# Reshaping a helical minibinder against gluconokinase

The target is a gluconokinase from Alphaproteobacteria, an enzyme that phosphorylates gluconate. Its binding site combines helices and loops bearing hydrophobic, polar and charged side chains, and the binder is an 86-residue, three-helix protein.

Target sequence: MAVCRSMLLVVMGVSGSGKTTIAQALARRLGLVFQDADDFHSAANIARMKAGIALTAADRAPWLATIAAWAKKQAESGQGGVLACSLLRRLYREQVLTGVPDRRLIYLRVKADILRARLEHRSGHFMPASLLDSQLATLEEPADTEHALTVDAGQSPDAVVAEIIRRL

Starting binder: DPELREQISYAKIYIDMLSDFIERVENERFRKEAQRLQLFAMKLLIALKAALASDDEEEKEYAKRQYKKLQKLLREFDEKVLKARS

Computed backbone of the complex, before any changes:
Amino acid sequence: MAVCRSMLLVVMGVSGSGKTTIAQALARRLGLVFQDADDFHSAANIARMKAGIALTAADRAPWLATIAAWAKKQAESGQGGVLACSLLRRLYREQVLTGVPDRRLIYLRVKADILRARLEHRSGHFMPASLLDSQLATLEEPADTEHALTVDAGQSPDAVVAEIIRRL
Amino acid sequence: DPELREQISYAKIYIDMLSDFIERVENERFRKEAQRLQLFAMKLLIALKAALASDDEEEKEYAKRQYKKLQKLLREFDEKVLKARS
Repeated sequence: MAVCRSMLLVVMGVSGSGKTTIAQALARRLGLVFQDADDFHSAANIARMKAGIALTAADRAPWLATIAAWAKKQAESGQGGVLACSLLRRLYREQVLTGVPDRRLIYLRVKADILRARLEHRSGHFMPASLLDSQLATLEEPADTEHALTVDAGQSPDAVVAEIIRRL
Repeated sequence: DPELREQISYAKIYIDMLSDFIERVENERFRKEAQRLQLFAMKLLIALKAALASDDEEEKEYAKRQYKKLQKLLREFDEKVLKARS
């Protein structure tokens, strides 16, 4: 039987889907540690930034490995947590989640037109259409075999959180 | 400072989206330009986080100005990419 304080929740979705907001709210409601995957930087990535070397797609692997190690540690210790991580491709999800016990994948699904409107209405922030298009083209929605809890993120953040907690 | 917090959030978004663009784009000139923008955004993210933790108002204003520069560069880049598609 899974117990909330021992479970690892992984909140995925495109940028702007509300991953961080939802994950933080879940962590508060469930008394779990919150972790944003974007806060993980490998020593190699930091060294490349200092040397002026741009990151490539190949550089994503060490970042994903660091996330996977953290996820496994939290799940095996029974401390659990709520991780916000985009995990847009199935291969990324497999790398992070394989061998991680007592975890649940939560997919924040949002239609592209709603996402674009949401991001473009925020004052003072430009959202490049070409970059958003690339992210949406990269997205591989979880297959049925991944057993994701899929939630419509077009709802308010409070409604999304309530639905997730009800369906855990 | 809510402005800095929001700018941090968007810098993370831009870095992530640029990674996906760099991986998918076939045009080498656009890939290299996107890589330079990503590096700028990554350095800026570090500066924004430092500014948020600081009491130095000049440091905060400098970081905010650099964020606006990033937005201008992203807009110019986006226009080039979209124009090339048509």

All structures and binding outcomes here come from computed models of the complex, not from measurement. Each design is compared with the parent sequence, the best one so far. Changes are always made in the binder.

## Design 1: Tyr10 to Trp, Ser19 to Met

On helix 1, Tyr10 hydrogen-bonds to the target's Leu119 backbone and lies against Leu119, Arg122, His125 and Met127. Ser19 only grazes target Arg60.

Predicted affinity is about unchanged, so the parent sequence stays. Trp10 keeps the packing without the hydrogen bond, Met19 reaches target Leu55 and Thr56, and binder Lys12 and Glu23 each lose a salt bridge. Gains and losses may cancel.

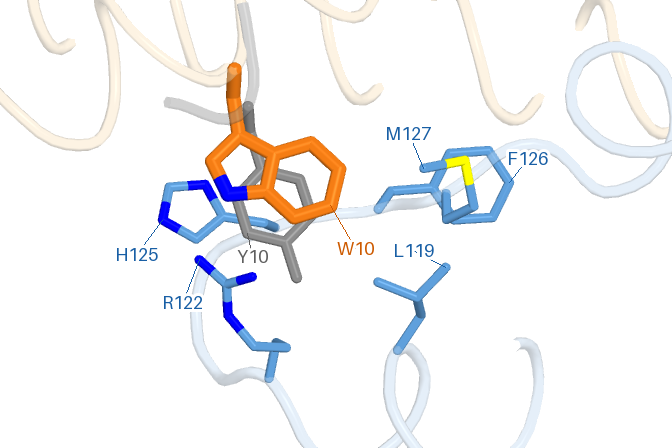
Tyr10 to Trp near target Leu119, Arg122 and His125, with the old side chain gray, the new one orange and target residues blue. The close-ups each come from a single predicted structure, whose polar contacts are dashed; the text follows the consensus of the predictions, so the two can differ.

## Design 2: Glu23 to Lys, Arg24 to Tyr

Glu23 touches target Ala57, pairs with Arg60 and hydrogen-bonds to Tyr92. Arg24 rests on target Ser134 and Ala137.

The predicted effect is strongly negative. Tyr24 finds target Arg89, but Lys23 hardly engages anything. Reversing the charge beside an arginine is a likely cause.

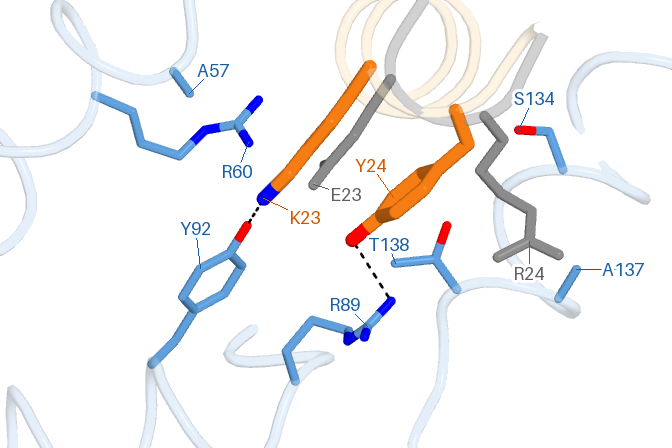
Glu23 to Lys and Arg24 to Tyr, with target Arg60, Arg89 and Tyr92.

## Design 3: Leu18 to Gln, Ser19 to Glu, Phe21 to Leu, Leu82 to Phe

Leu18 and Phe21 share target Leu131, and Phe21 also meets Ser134. Ser19 and, on helix 3, Leu82 make only glancing contact.

These changes are expected to hurt, although Glu19 gains a salt bridge to target Arg60. Phe82 finds no steady partner. Gln18 and Leu21 still touch target Leu131, but a polar amide and a smaller side chain may cover it less well.

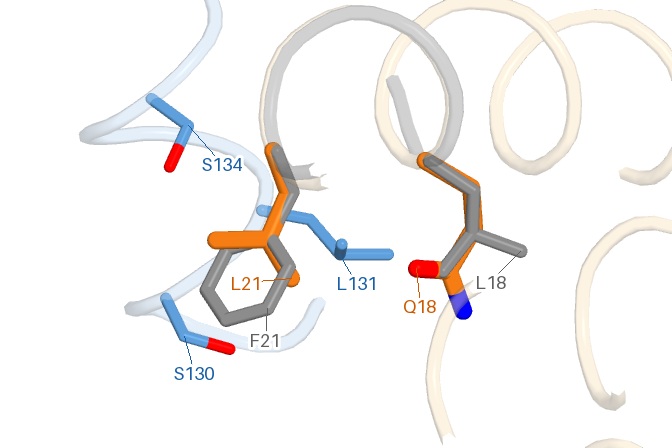
Phe21 to Leu and Leu18 to Gln, with target Ser130, Leu131 and Ser134.

## Design 4: Ile13 to Met, Ser19 to Met, Arg24 to Leu, Gln38 to His

Ile13 touches target Ser15, while Arg24 lies on Ser134 and Ala137. Ser19 brushes target Arg60, and Gln38, on helix 2, brushes Leu55.

Predicted affinity rises, and this becomes the parent sequence. Met13 extends to target Met127, Met19 packs against Arg60, Leu24 retains Ser134 and His38 settles on Leu55. Binder Asp20 also gains a hydrogen bond to target Gln135. Added nonpolar contact plausibly helps, but no single change can take the credit.

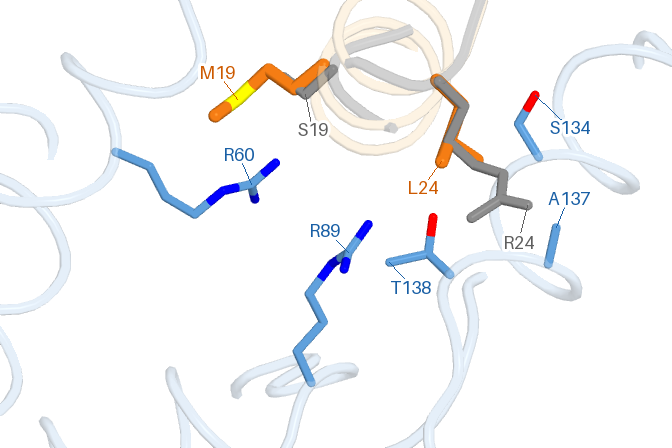
Arg24 to Leu and Ser19 to Met, with target Arg60, Ser134 and Ala137.

## Design 5: Tyr10 to Trp, Met17 to Gly

In the new parent sequence, Tyr10 contacts target Arg122 and His125, hydrogen-bonding to the arginine. Met17 reaches target Ser15, Met127, Leu131, Leu132 and Gln135.

This design is superior by the score, and both changes are carried forward. Trp10 spans target Leu119, Arg122, His125, Phe126 and Met127, whereas Gly17 barely makes contact. Removing bulk may let the helix seat differently, offsetting the lost packing and glycine's poor helix propensity. Trp10 brought no net gain in design 1, so any benefit from it may depend on its neighbors.

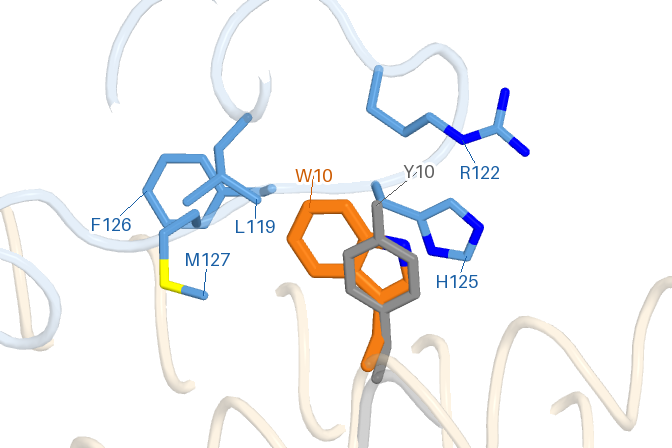
Tyr10 to Trp, with target Leu119, Arg122, His125, Phe126 and Met127.

## Design 6: Met19 to Ile, Leu39 to Phe

Met19 lies against target Arg60 and Trp63. Leu39, on helix 2, meets target Met49 and Gly52.

Predicted affinity falls. Ile19 scarcely reaches target Arg60, Phe39 shifts to Ile53, and binder Gln35 leaves target Ala54. Both replacements are hydrophobic, which suggests that reach and shape matter too.

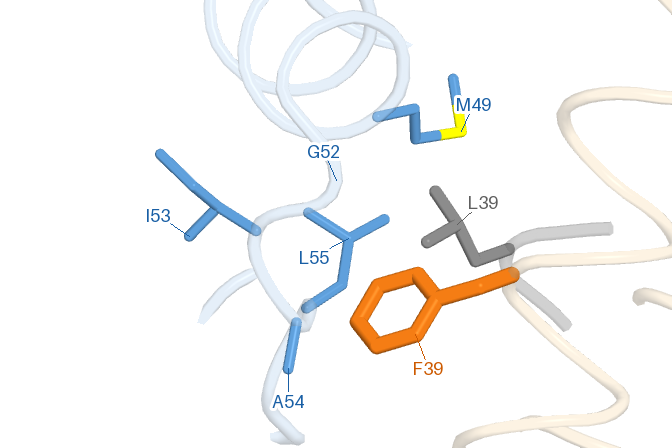
Leu39 to Phe, with target Met49, Gly52 and Ile53.

## Design 7: Met13 to Gln, Glu23 to Leu, Asp78 to Gly, Leu82 to Lys

Met13 touches target Ser15, Leu119 and Met127, and Glu23 bonds to Arg60 and Tyr92. On helix 3, Asp78 rests on target Phe126 and Pro128 and hydrogen-bonds to the Ala129 and Ser130 backbone and the Ser130 side chain. Leu82 grazes target Ala129.

The design is far inferior by the score. Gln13 bonds to the target's Gly16 backbone but leaves its hydrophobic partners, Leu23 keeps only Ala57, and Gly78 and Lys82 offer little. Losing both carboxylates probably costs heavily.

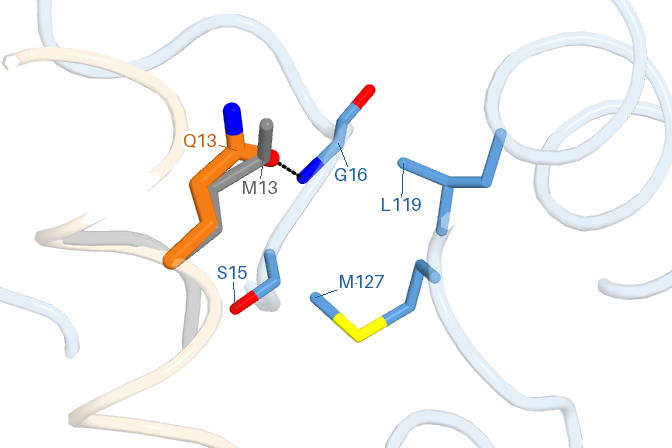
Met13 to Gln, with target Ser15, Gly16, Leu119 and Met127.

## Design 8: Gly17 to Tyr, Leu24 to Asn

Gly17 sits lightly against target Leu131, Ser134 and Gln135. Leu24 rests on Ser134.

Predicted affinity drops sharply. Tyr17 packs against target Pro128, Ser130 and Leu131 and bonds to Ser130, while Asn24 merely brushes Arg89. Binder Trp10, Met13 and Met19 all lose contacts, suggesting that the large ring displaces helix 1.

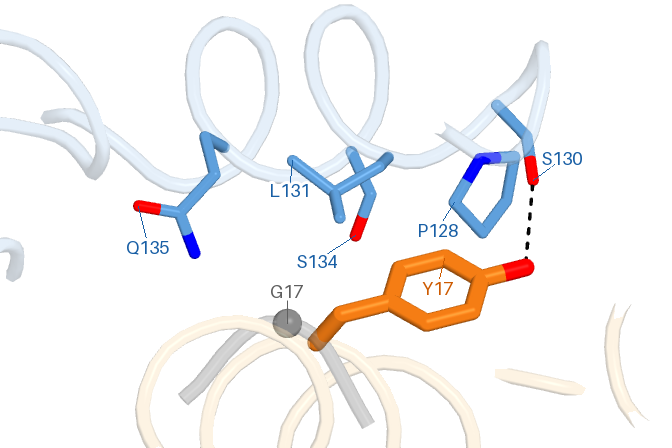
Gly17 to Tyr, with target Pro128, Ser130 and Leu131.

## Design 9: Lys12 to Asn, Leu24 to Asn

Lys12 forms salt bridges with target Asp36 and Asp39 and touches Asp38. Leu24 again starts against target Ser134.

The predicted effect is negative. Asn24 hydrogen-bonds to target Arg89 and Thr138, but Asn12 keeps only the Asp38 contact. The new bonds may not repay the loss of a positive charge at this acidic patch.

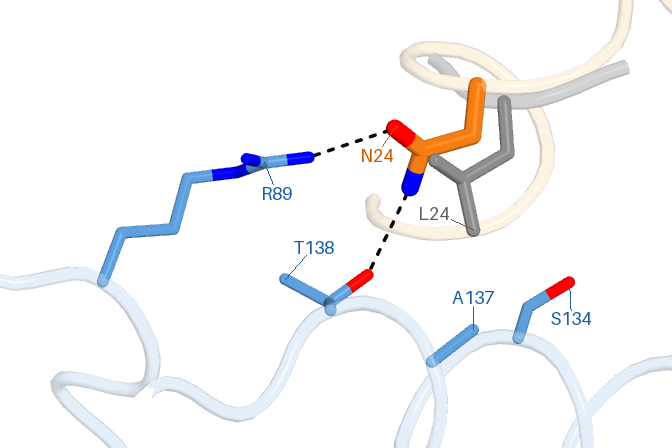
Leu24 to Asn, with target Arg89, Ser134 and Thr138.

## Design 10: Tyr14 to Ser, Gln71 to Thr, Asp78 to Phe, Val81 to Tyr

Tyr14 covers target Phe126 and Pro128 and bonds to the Phe126 backbone. On helix 3, Gln71 bonds to the target's Gly124 backbone, Asp78 to Ala129 and Ser130, and Val81 touches Ser130.

This set is expected to hurt badly. Thr71 meets target Phe126 and Phe78 meets Pro128, Ser130 and Leu131, while Ser14 and Tyr81 contribute little. Packing apparently cannot replace the lost hydrogen bonds to the target's backbone.

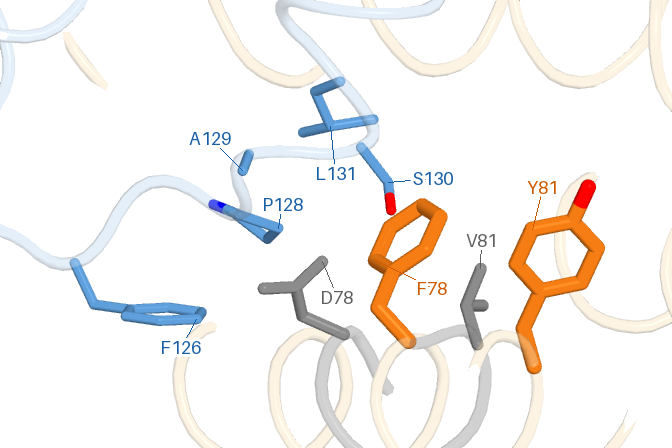
Asp78 to Phe and Val81 to Tyr, with target Pro128, Ala129 and Ser130.

## Design 11: Tyr14 to Trp, Asp20 to Ser

Tyr14 holds target Phe126 and Pro128. Asp20 pairs with target Arg60, bonds to Gln135 and touches Ser134 and Thr138.

The predicted effect is roughly neutral, and the parent sequence stands. Trp14 preserves the bond to the target's Phe126 backbone, and Ser20 the bond to Gln135. New hydrogen bonds from binder Asp16 to target Ser86 and Gln135 may offset the missing salt bridge and packing.

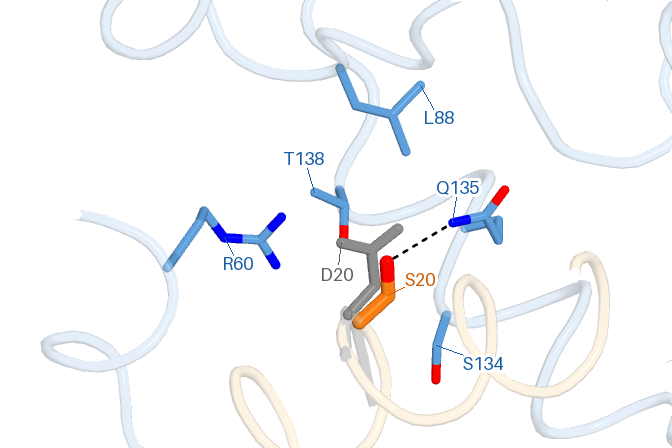
Asp20 to Ser, with target Arg60, Ser134 and Gln135.

## Design 12: Lys12 to Ala, Leu18 to Ala, Leu39 to Ala, Asp78 to Ser

Lys12 pairs with the target's aspartates, Leu18 covers its Leu131, Leu39 meets its Met49 and Gly52, and Asp78 bonds to its Ala129 and Ser130.

Predicted affinity falls steeply. Ala12 and Ala18 barely reach their partners, Ala39 touches target Gly52 and Ala54, and Ser78 retains only Phe126. Even a polar serine fails to reproduce the aspartate's bonds here, though any of these truncations could contribute.

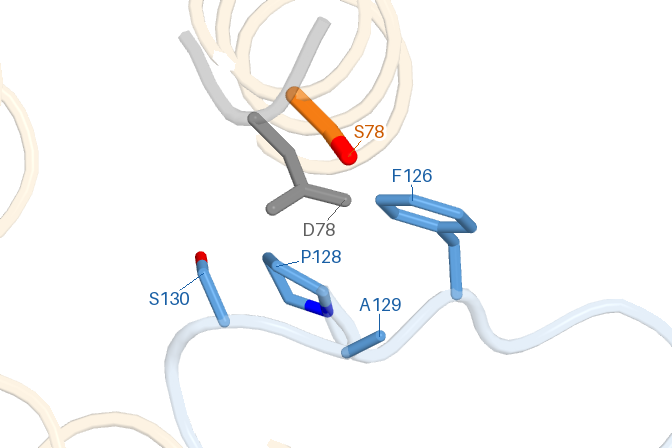
Asp78 to Ser, with target Phe126, Pro128, Ala129 and Ser130.

## Design 13: Asp20 to Asn, Phe21 to Leu, Leu24 to Asn, Leu39 to Val

Asp20 pairs with target Arg60, Phe21 covers Ser130 and Leu131, Leu24 touches Ser134, and Leu39 meets Met49 and Gly52.

By the score, this design is inferior. Asn20 trades the salt bridge for bonds to target Ser134 and Thr138, and Asn24 also bonds to Thr138. Leu21 keeps target Leu131, but Val39 hardly reaches Met49. Since design 11 tolerates losing that salt bridge, reduced hydrophobic coverage may matter more.

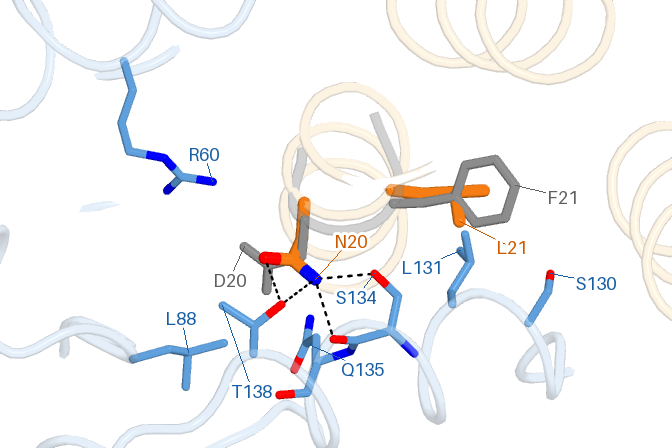
Asp20 to Asn and Phe21 to Leu, with target Arg60, Leu131 and Ser134.

## Design 14: Asp20 to His, Leu24 to Gln, Lys43 to His, Asp78 to Tyr

Asp20 engages target Arg60 and Gln135, Leu24 touches Ser134, and Asp78 bonds to Ala129 and Ser130. Lys43, on helix 2, lies against target Met49.

The predicted effect is large and negative. His20 packs against target Leu88 and Gln135, Gln24 bonds to Ser134 and Thr138, and His43 keeps Met49. Tyr78 packs without hydrogen bonding. Every replacement of Asp78 has accompanied a steep predicted decline, making it the leading suspect, though it is never changed alone.

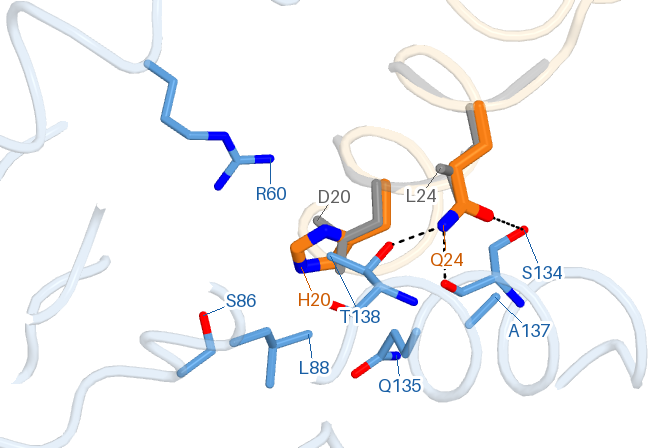
Asp20 to His and Leu24 to Gln, with target Arg60, Leu88, Ser134 and Thr138.

## Design 15: Ile46 to Leu, Leu82 to Val

Ile46, on helix 2, skims target Met49, and Leu82 skims Ala129.

Predicted affinity stays about level, so neither change is kept. Leu46 packs against target Met49, Val82 has no steady partner, and binder Arg85 loses its salt bridge to target Asp133. These peripheral positions seem to tolerate conservative swaps.

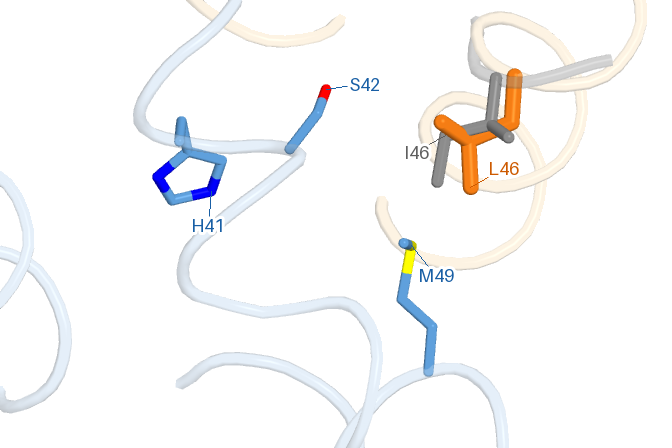
Ile46 to Leu, with target His41, Ser42 and Met49.

## What the target wants from a binder

Design 5 is the best overall, with a confidently modelled interface and much higher predicted affinity than the start. It carries Trp10, Met13, Gly17, Met19, Leu24 and His38.

Final binder: DPELREQISWAKMYIDGLMDFIELVENERFRKEAQRLHLFAMKLLIALKAALASDDEEEKEYAKRQYKKLQKLLREFDEKVLKARS

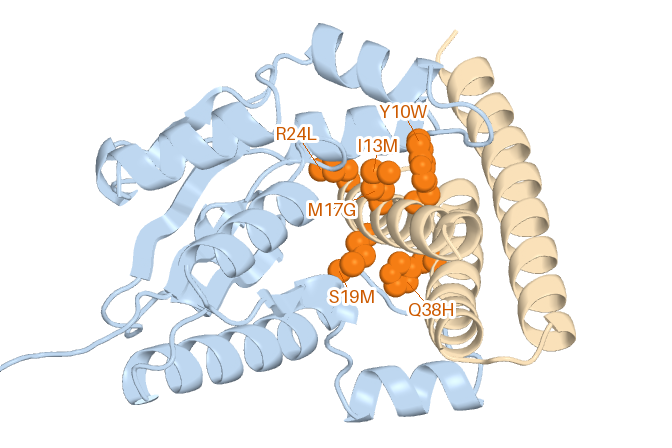
The final complex, with the target pale blue, the binder pale orange and side chains that differ from the start as orange spheres.

Because changes came in groups, each preference is an inference. The predictions favor an aspartate at binder position 78, bonding to the target's Ala129 and Ser130 backbone. They also favor complementary charges: binder Glu23 beside target Arg60 and Tyr92, and binder Lys12 beside target Asp36 and Asp39.

Along helix 1, the models prefer Trp10 and Met13 against target Leu119 and Met127, an aromatic hydrogen-bond donor at 14, and Leu18 and Phe21 over target Leu131. Met19 and Leu24 extend this packing, while glycine at 17 appears to leave it room. On helix 2, leucine at 39 suits target Met49 and Gly52.

Binder position 20 seems to accept serine, and positions 46 and 82 accept similar hydrophobic residues. The predictions argue against replacing Asp78, removing the charges at 12 or 23, putting a large ring at 17, or trading hydrophobic contact at 24 for extra hydrogen bonds.